Fitting a helical minibinder to a DUF1934 protein

A tyrosine sits on one strand of our target, a DUF1934 domain-containing protein from Bacillota, offering both a ring to pack against and a hydroxyl for hydrogen bonding. Greasy and charged side chains line the neighboring strands, and a 74-residue minibinder lays its second and third helices across them. Every structure and outcome here is computed, not measured.

The target sequence: MELKNGTPIVVKVETIRKQDGEVSKYTENFNGQYVKMGSNIYLRYQEKHDQHEDATVTFKITDDGEVQLNRQQGEMKMRLYFASQKRVSTTYKTPYGVIPIETLTNKINISKKDMPISAKVEVDYLLYSQEKIVGEYKIRLQFTA

The starting binder: MKKKESEKRVRRILKEFVDAFDKSSEAKEKLQVILKLLLEVEEFERRNDDNSEEIFEEFREKLKEFWKFYRKNQ

Backbone model:
């Protein structure tokens, strides 16, 4: 699924997860699209899988420095909200049920440039379910158009 | 890390999810285990390594079992 009228970009995404004493790091480059709609920036790319449905990942970046992450894979839908030093409730929707989740954003940094069009997004957050920490996450995303 | 060590680590993690699910007495604790297992499945899918398909199927089957049990006991 592509953004209408989007500019093709290459997005580098790095995620570090610490969960139950285990640390995992994921780094990948994706071909995706960039769109600016009003004061908001949208980035969209696909996580390609051989034996499973592709996941569509969308980042929304607002003027006031907030970030929204949407990940959809078939009937699985997760929406995360990141706002500096704020705890935000949301859900992970599955065909079997809805799981209440919450993020607490410890760090959020966004830098943007116009020549060339580029951006760098850094988010550090805690994921909660049922008022208990599930894991610690760091997202590092960058692109140049 | 060699494939055998990676597979051993993954099976240990699955056993830990089974143990955690069985030990939890409250629905919300079981739901947290379900979420953690779901997130682990997503990590395995993202990595797309050579011996992941059979392991993914084991994790998915356990996820279905946990979810079925959870829905019955609501």
């Amino acid at each position: 699924m592509e953004l209408k009228n989007g500019t093709p970009i290459v997005v580098k995404v790095e995620t570090i997860r610490k969960q139950d004493g285990e640390v995992s790091k994921y780094t990948e480059n994706f071909n995706g699209q960039y769109v600016k709609m009003g004061s908001n920036i949208y980035l969209r790319y696909q996580e390609k899988h051989d034996q499973h449905e592709d996941a569509t990942v969308t980042f929304k970046i607002t003027d006031d420095g907030e970030v929204q992450l949407n990940r959809q894979q078939g009937e699985m839908k997760m929406r995360l909200y990141f706002a500096s030093q704020k705890r935000v409730s949301t859900t992970y929707k599955t065909p079997y049920g809805v799981i209440p989740i919450e993020t607490l954003t410890n760090k959020i940094n966004i830098s943007k440039k116009d020549m060339p069009i580029s951006a760098k997004v850094e988010v550090d957050y805690l994921l909660y379910s049922q008022e208990k920490i599930v894991g610690e996450y760091k997202i590092r995303l960058q692109f140049t158009a | 890390m060699k494939k055998k060590e990676s597979e051993k680590r993954v099976r240990r993690i699955l056993k830990e999810f089974v143990d955690a699910f069985d030990k939890s007495s409250e629905a919300k604790e079981k739901l947290q285990v379900i979420l953690k297992l779901l997130l682990e499945v997503e990590e395995f899918e993202r990595r797309n390594d050579d011996n992941s398909e059979e392991i993914f199927e084991e994790f998915r089957e356990k996820l279905k079992e946990f979810w079925k049990f959870y829905r019955k006991n609501q």

Each mutant is built on the best design so far. Mutations are always in the binder, and the residues they touch belong to the target.

We begin in helix 2 with leucine 35 to tyrosine and arginine 46 to glycine. The leucine rests on Ile99 and Ile101, while the arginine lies against Tyr26 and pairs with Glu47. If tested, this mutant should come out far behind the starting design. It finds no reliable binding position, so its contacts are unknown. A hydroxyl among greasy residues, a lost salt bridge or a helix loosened by glycine could each be responsible.

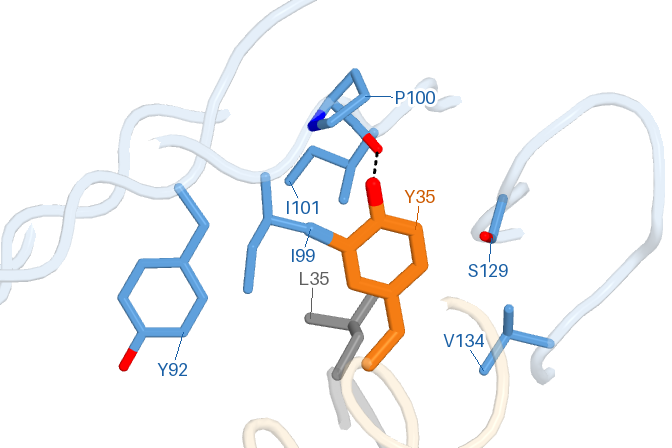
Leucine 35 to tyrosine near the target's Tyr92, Ile99 and Ile101, with the old side chain gray, the new one orange and target residues blue. Dashes in these pictures mark polar contacts in a single prediction; the discussion ignores those that don't recur across predictions.

Next come glutamate 42 to asparagine and arginine 46 to glutamine. The glutamate forms a salt bridge with Arg71 and a hydrogen bond with Tyr92; the arginine pairs with Glu47. Our computations predict weaker binding. The asparagine hydrogen bonds to both old partners and the glutamine still touches Tyr26, but both salt bridges are gone. Neutral amides are probably poor substitutes for charge here.

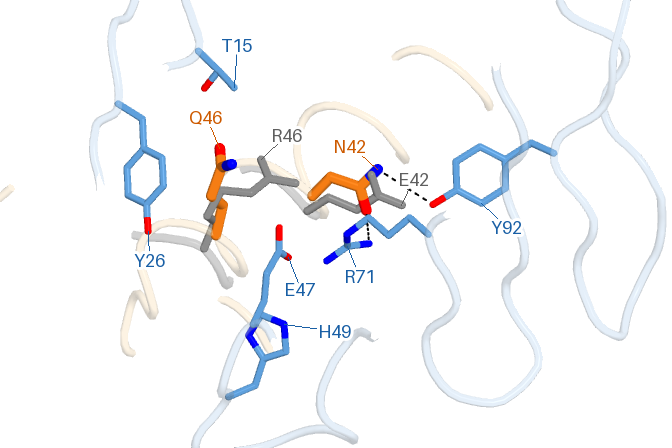
Glutamate 42 to asparagine and arginine 46 to glutamine, with the target's Tyr26, Glu47, Arg71 and Tyr92.

Leucine 35 to phenylalanine, at the spot over Ile99 and Ile101, comes with asparagine 48 to threonine, at a loop residue that grazes Asp50. Following these mutations, the binder is expected to hold about as strongly as before. The ring adds Tyr92, Leu127, Ser129 and Val134 to its contacts, while the threonine makes no lasting ones. There seems to be room for a ring, though more contact brings no evident gain.

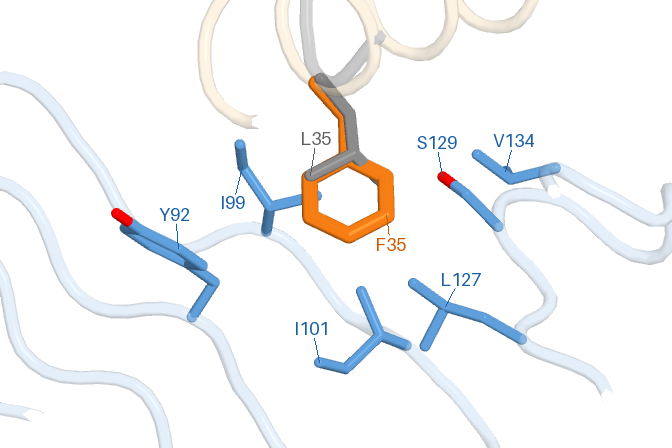
Leucine 35 to phenylalanine among the target's Tyr92, Ile99, Ile101, Leu127, Ser129 and Val134.

Glutamate 42 to aspartate and arginine 46 to lysine revisit the partners of Arg71 and Glu47. Modelled with the target, this mutant seems no different as a binder. The aspartate keeps its bonds to Arg71 and Tyr92, and the lysine lies against Tyr26 and Glu47 without a salt bridge. Compared with the amide pair, this suggests that keeping charge matters at one or both positions.

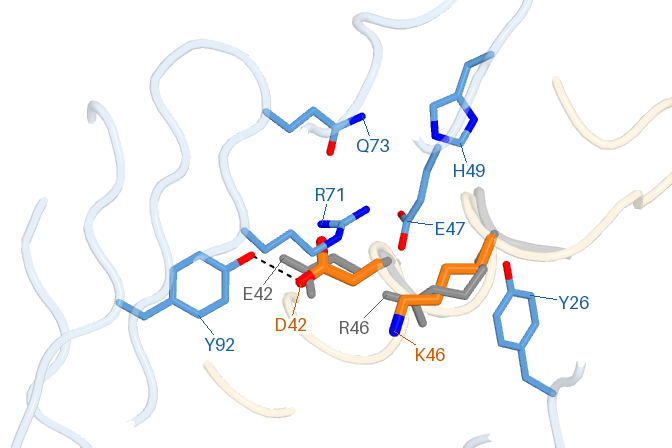
Glutamate 42 to aspartate and arginine 46 to lysine, with the target's Tyr26, Glu47, Arg71 and Tyr92.

Now take aspartate 49 to arginine and tryptophan 67 to phenylalanine. The aspartate, in a loop, has no stable partner. The tryptophan, in helix 3, covers Tyr96, Gly97 and Ile99 and hydrogen bonds to Tyr96's backbone. In a test, this mutant should beat the starting design, and both mutations carry forward. The arginine pairs with Glu28 and hydrogen bonds to Tyr26 and the backbones of Lys48 and Asp50. The phenylalanine keeps the packing but loses the hydrogen bond. A positive charge plausibly suits this acidic corner, although either mutation could supply the gain.

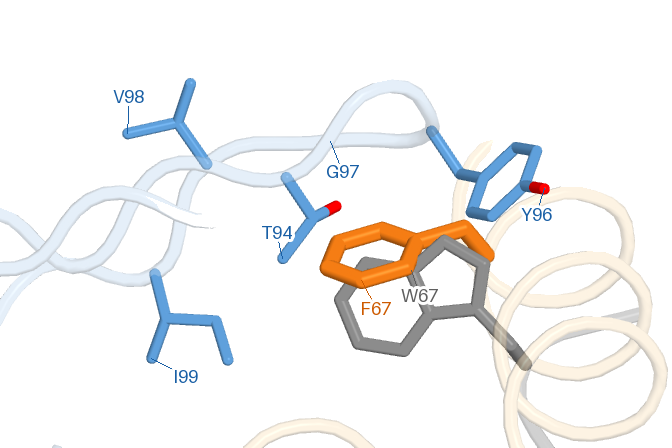
Tryptophan 67 to phenylalanine beside the target's Thr94, Tyr96, Gly97 and Ile99.

Glutamate 40 to aspartate shortens the partner of Arg17, and leucine 63 to methionine alters a helix 3 residue touching Met76, Thr94 and Tyr96. The calculations leave predicted binding about unchanged. The aspartate keeps the salt bridge and adds a hydrogen bond to Gln19, while the methionine touches only Tyr96. A small gain and a small loss may cancel.

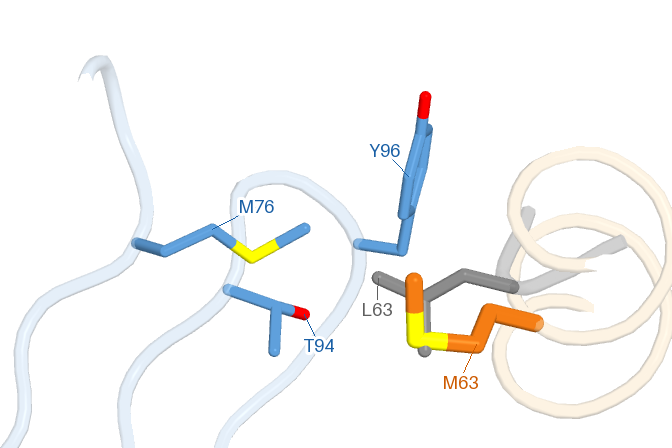
Leucine 63 to methionine near the target's Met76, Thr94 and Tyr96.

Glutamate 40 to aspartate appears again, now with leucine 38 to isoleucine. The glutamate pairs with Arg17, and the leucine leans on Tyr92. With these mutations, the binder is predicted to bind more strongly, making this the best design so far. The aspartate again engages Arg17 and Gln19, the isoleucine reaches both Met76 and Tyr92, and the binder's Leu35 now meets Tyr92 too. Snugger packing around that tyrosine may help, perhaps together with the extra hydrogen bond.

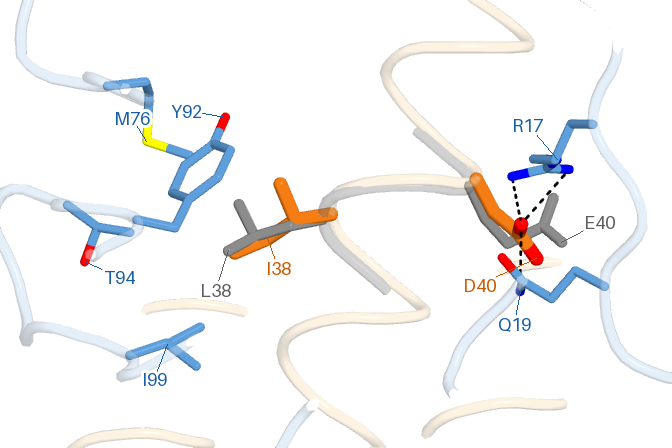
Leucine 38 to isoleucine and glutamate 40 to aspartate, with the target's Arg17, Gln19, Met76 and Tyr92.

Glutamate 42 to aspartate returns alongside aspartate 50 to tyrosine. The glutamate both packs and bonds with Arg71 and Tyr92; the loop aspartate only brushes the target. The modelled mutant looks like a weaker binder. The new aspartate keeps the salt bridge but loses Tyr92, and the new tyrosine finds no partner. Aspartate held both contacts earlier, so its shorter reach may matter only in some settings, or the loop mutation may be at fault.

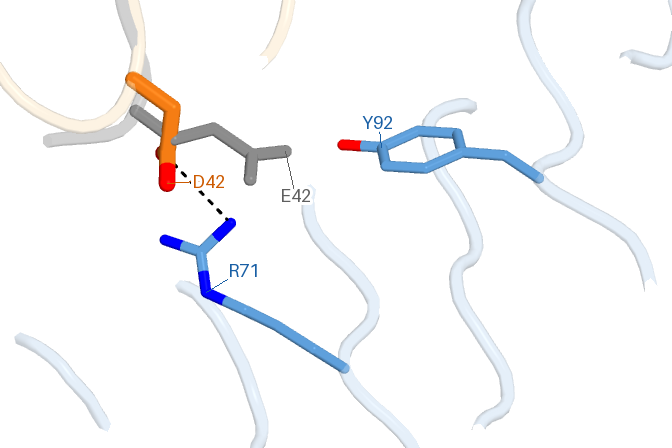
Glutamate 42 to aspartate beside the target's Arg71 and Tyr92.

Aspartate 40 to glutamate changes the residue bonded to Arg17 and Gln19, and arginine 47 to glycine changes one that touches Tyr26 and the backbone of Lys25. If tested, this mutant should trail the best design so far. The glutamate keeps Arg17 but loses Gln19 and sits near the like-charged Glu22, while the glycine holds nothing. Either loss could explain the drop.

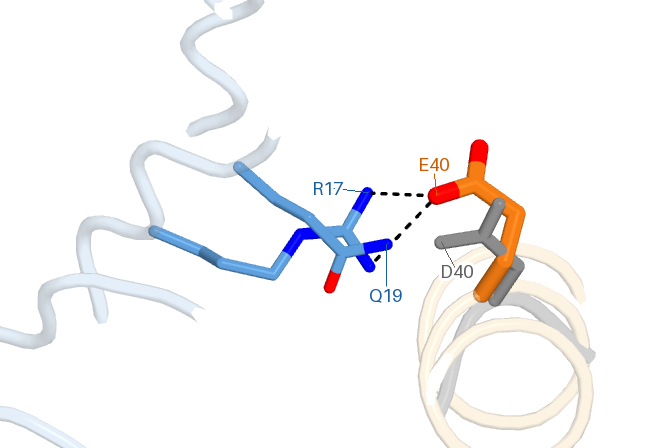
Aspartate 40 to glutamate with the target's Arg17 and Gln19.

Earlier in helix 2, lysine 28 to serine and leucine 31 to tryptophan replace residues resting on Gln130 and Ile99, respectively. The computed result is much weaker binding. The serine touches Gln130 and Lys132, and the tryptophan spreads over Val98, Ile99, Pro100 and Gln130. Meanwhile the binder's Ile34 loses Ile99 and its Leu35 loses Tyr92. The bulky ring may unseat the helix, though the serine could contribute.

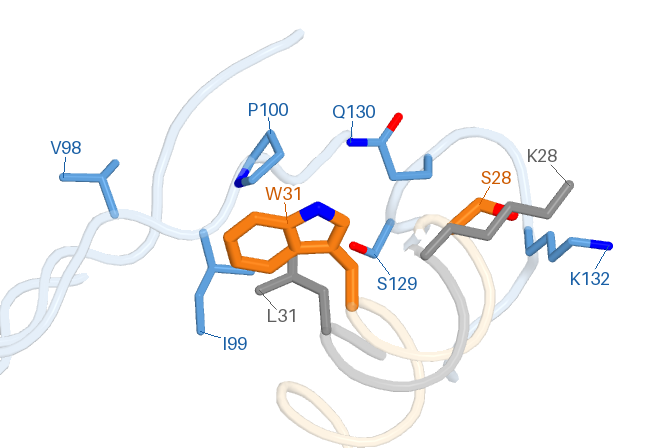
Lysine 28 to serine and leucine 31 to tryptophan near the target's Val98, Ile99, Pro100, Gln130 and Lys132.

Glutamine 32 to glutamate is paired with arginine 46 to tyrosine. The glutamine sits on Val134, and the arginine holds Tyr26 and Glu47. After these mutations, predicted binding is far weaker. The glutamate trades Val134 for a salt bridge to Lys132. The tyrosine touches Tyr26, Phe30 and Glu47 and hydrogen bonds to Glu28, but cannot form a salt bridge. These new contacts apparently fail to replace the old ones.

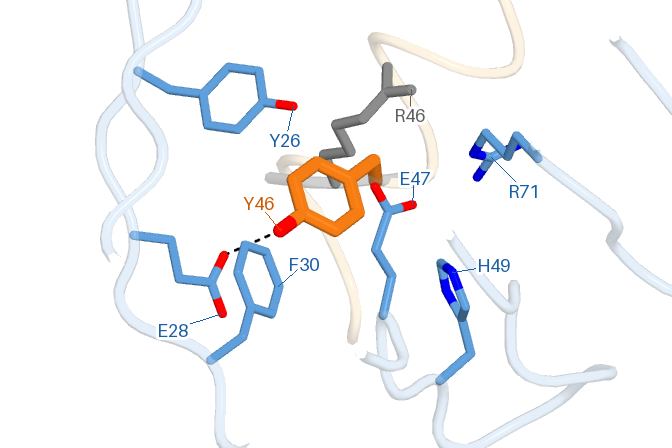
Arginine 46 to tyrosine among the target's Tyr26, Glu28, Phe30 and Glu47.

Glutamine 32 to aspartate, again over Val134, comes with glutamate 43 to threonine, at a residue touching Arg17 and hydrogen bonding to Ser24. In the model, this is a much weaker binder. The aspartate pairs with Lys132 and leaves Val134, and the threonine bonds only to Arg17. Both mutants with an acid at 32 fare badly, suggesting a poor trade there, although each carries a second mutation.

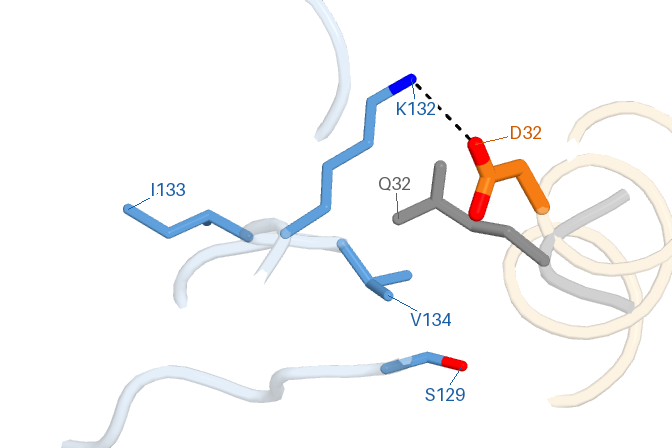
Glutamine 32 to aspartate near the target's Ser129, Lys132 and Val134.

Leucine 31 to methionine and glutamate 45 to alanine replace a contact with Ile99 and a hydrogen bond to Gln73. Put to a test, this mutant should finish roughly level with the best design so far. The methionine touches Ile99 and Gln130, and the alanine just skims His49. The Gln73 bond looks dispensable. The binder's Ile34 and Leu35 lose packing here too, so those losses alone cannot explain the result with tryptophan at 31.

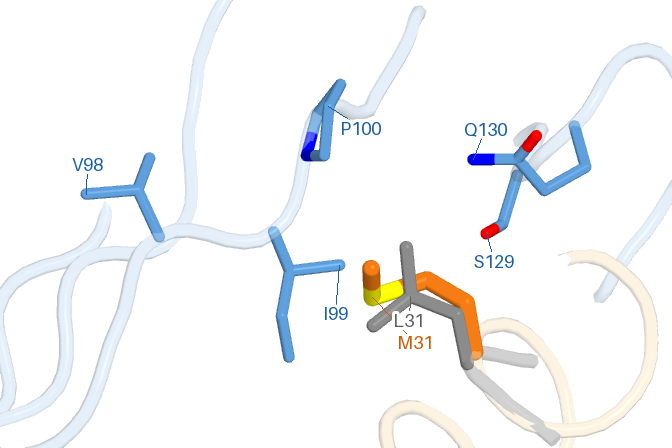
Leucine 31 to methionine beside the target's Ile99, Pro100 and Gln130.

Isoleucine 34 to phenylalanine alters another residue on Ile99, while arginine 49 to glutamine replaces the loop's link to Tyr26, Glu28, Glu47, His49 and Asp50. Our calculations predict a large loss of binding. The phenylalanine makes no lasting target contact, and the glutamine manages only a hydrogen bond to Lys48's backbone. An ill-fitting ring, the lost loop contacts or both could be the cause.

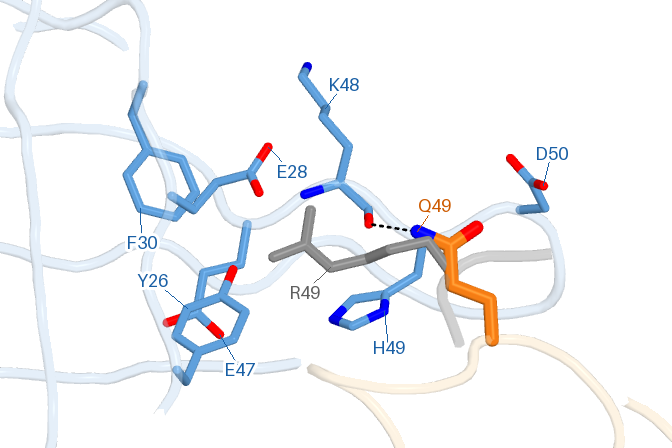
Arginine 49 to glutamine near the target's Tyr26, Glu28, Lys48, His49 and Asp50.

Isoleucine 38 to glutamate changes the residue on Met76 and Tyr92, and phenylalanine 56 to isoleucine changes a helix 3 contact with His52. Following these mutations, the binder is expected to bind far more weakly. The new isoleucine still reaches His52, but the glutamate keeps only Met76. An unpaired charge in this greasy patch is the likelier problem, though the smaller residue at 56 may matter too.

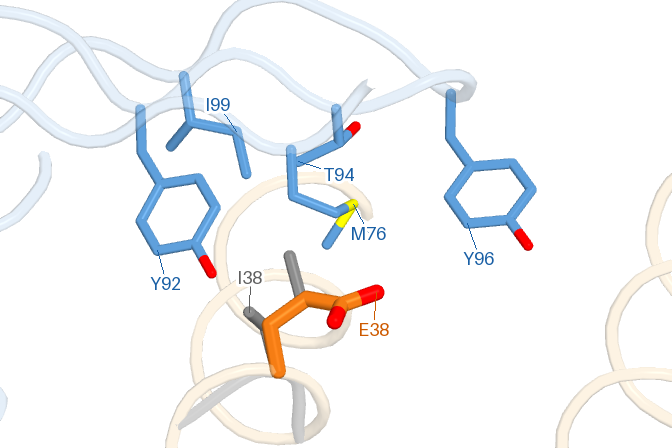
Isoleucine 38 to glutamate among the target's Met76, Tyr92, Thr94 and Ile99.

Glutamate 45 to leucine and arginine 49 to glycine replace the partner of Gln73 and the loop residue bonded to Tyr26 and Glu28. Modelled in the complex, this mutant seems to bind about as well as the best design so far. Both new residues merely graze the target, so the contacts do not explain the result. Arginine at 49 appears not to be essential, which shifts suspicion toward phenylalanine at 34 in the earlier mutant.

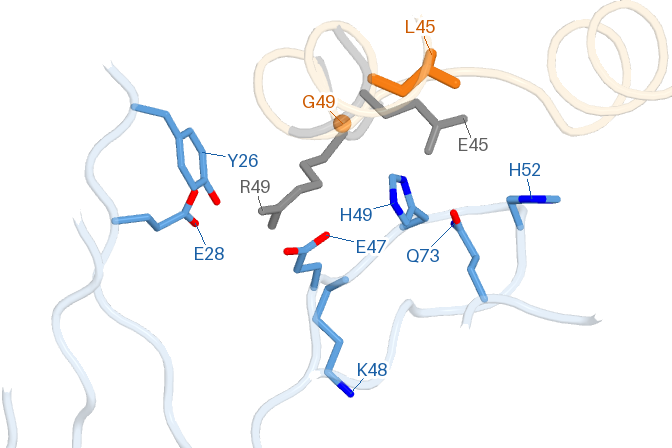
Glutamate 45 to leucine and arginine 49 to glycine near the target's Tyr26, Glu28, His49 and Gln73.

Glutamine 32 to arginine, over Val134, comes with arginine 71 to tyrosine, at a helix 3 residue bonded to Tyr96's backbone. If tested, this mutant should come out ahead of the best design so far, and both mutations stay. The new arginine packs along Ser129, Lys132 and Val134 and hydrogen bonds to the backbones of Ser129 and Gln130. The tyrosine lies on Gly97 and bonds to Val98's backbone. Either could help; at 32, packing and backbone bonds seem to outweigh the nearby positive charge of Lys132.

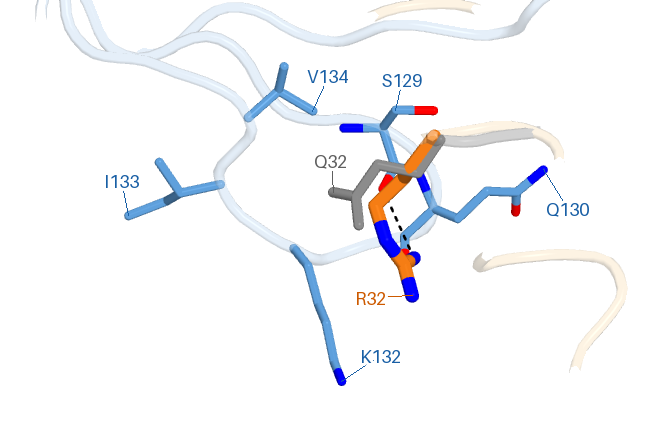
Glutamine 32 to arginine with the target's Ser129, Gln130, Lys132 and Val134.

That mutant is the best overall, predicted to bind far more strongly than the start. It carries the binder's new Arg32, Ile38, Asp40, Arg49, Phe67 and Tyr71.

The final binder: MKKKESEKRVRRILKEFVDAFDKSSEAKEKLRVILKLILDVEEFERRNRDNSEEIFEEFREKLKEFFKFYYKNQ

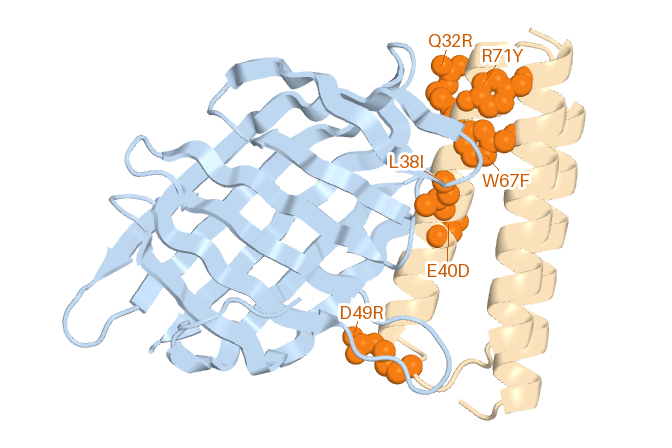
The whole final complex, with the target pale blue, the binder pale orange and side chains that differ from the start as orange spheres.

Since the mutations come in pairs, single-position lessons remain inferences. The predictions favor moderately sized hydrophobic residues at binder positions 31, 34, 35 and 38, covering the target's Met76, Tyr92, Ile99 and Ile101. Leucine at 63 and aromatic rings at 67 and 71 extend that cover over the target's Thr94 to Ile99.

Around this core, they favor acids at binder positions 40 and 42, aspartate facing the target's Arg17 and Gln19 and glutamate facing its Arg71 and Tyr92. They also favor a positive residue at 46 by the target's Glu47, arginine at 47 on its Tyr26, and arginine at 32 reaching the backbone of its Ser129 and Gln130. Binder positions 45 and 49 look more forgiving. The predictions argue against large rings at 31 or 34, acids at 32 or 38, and neutral residues at 46, even when a replacement makes new contacts of its own.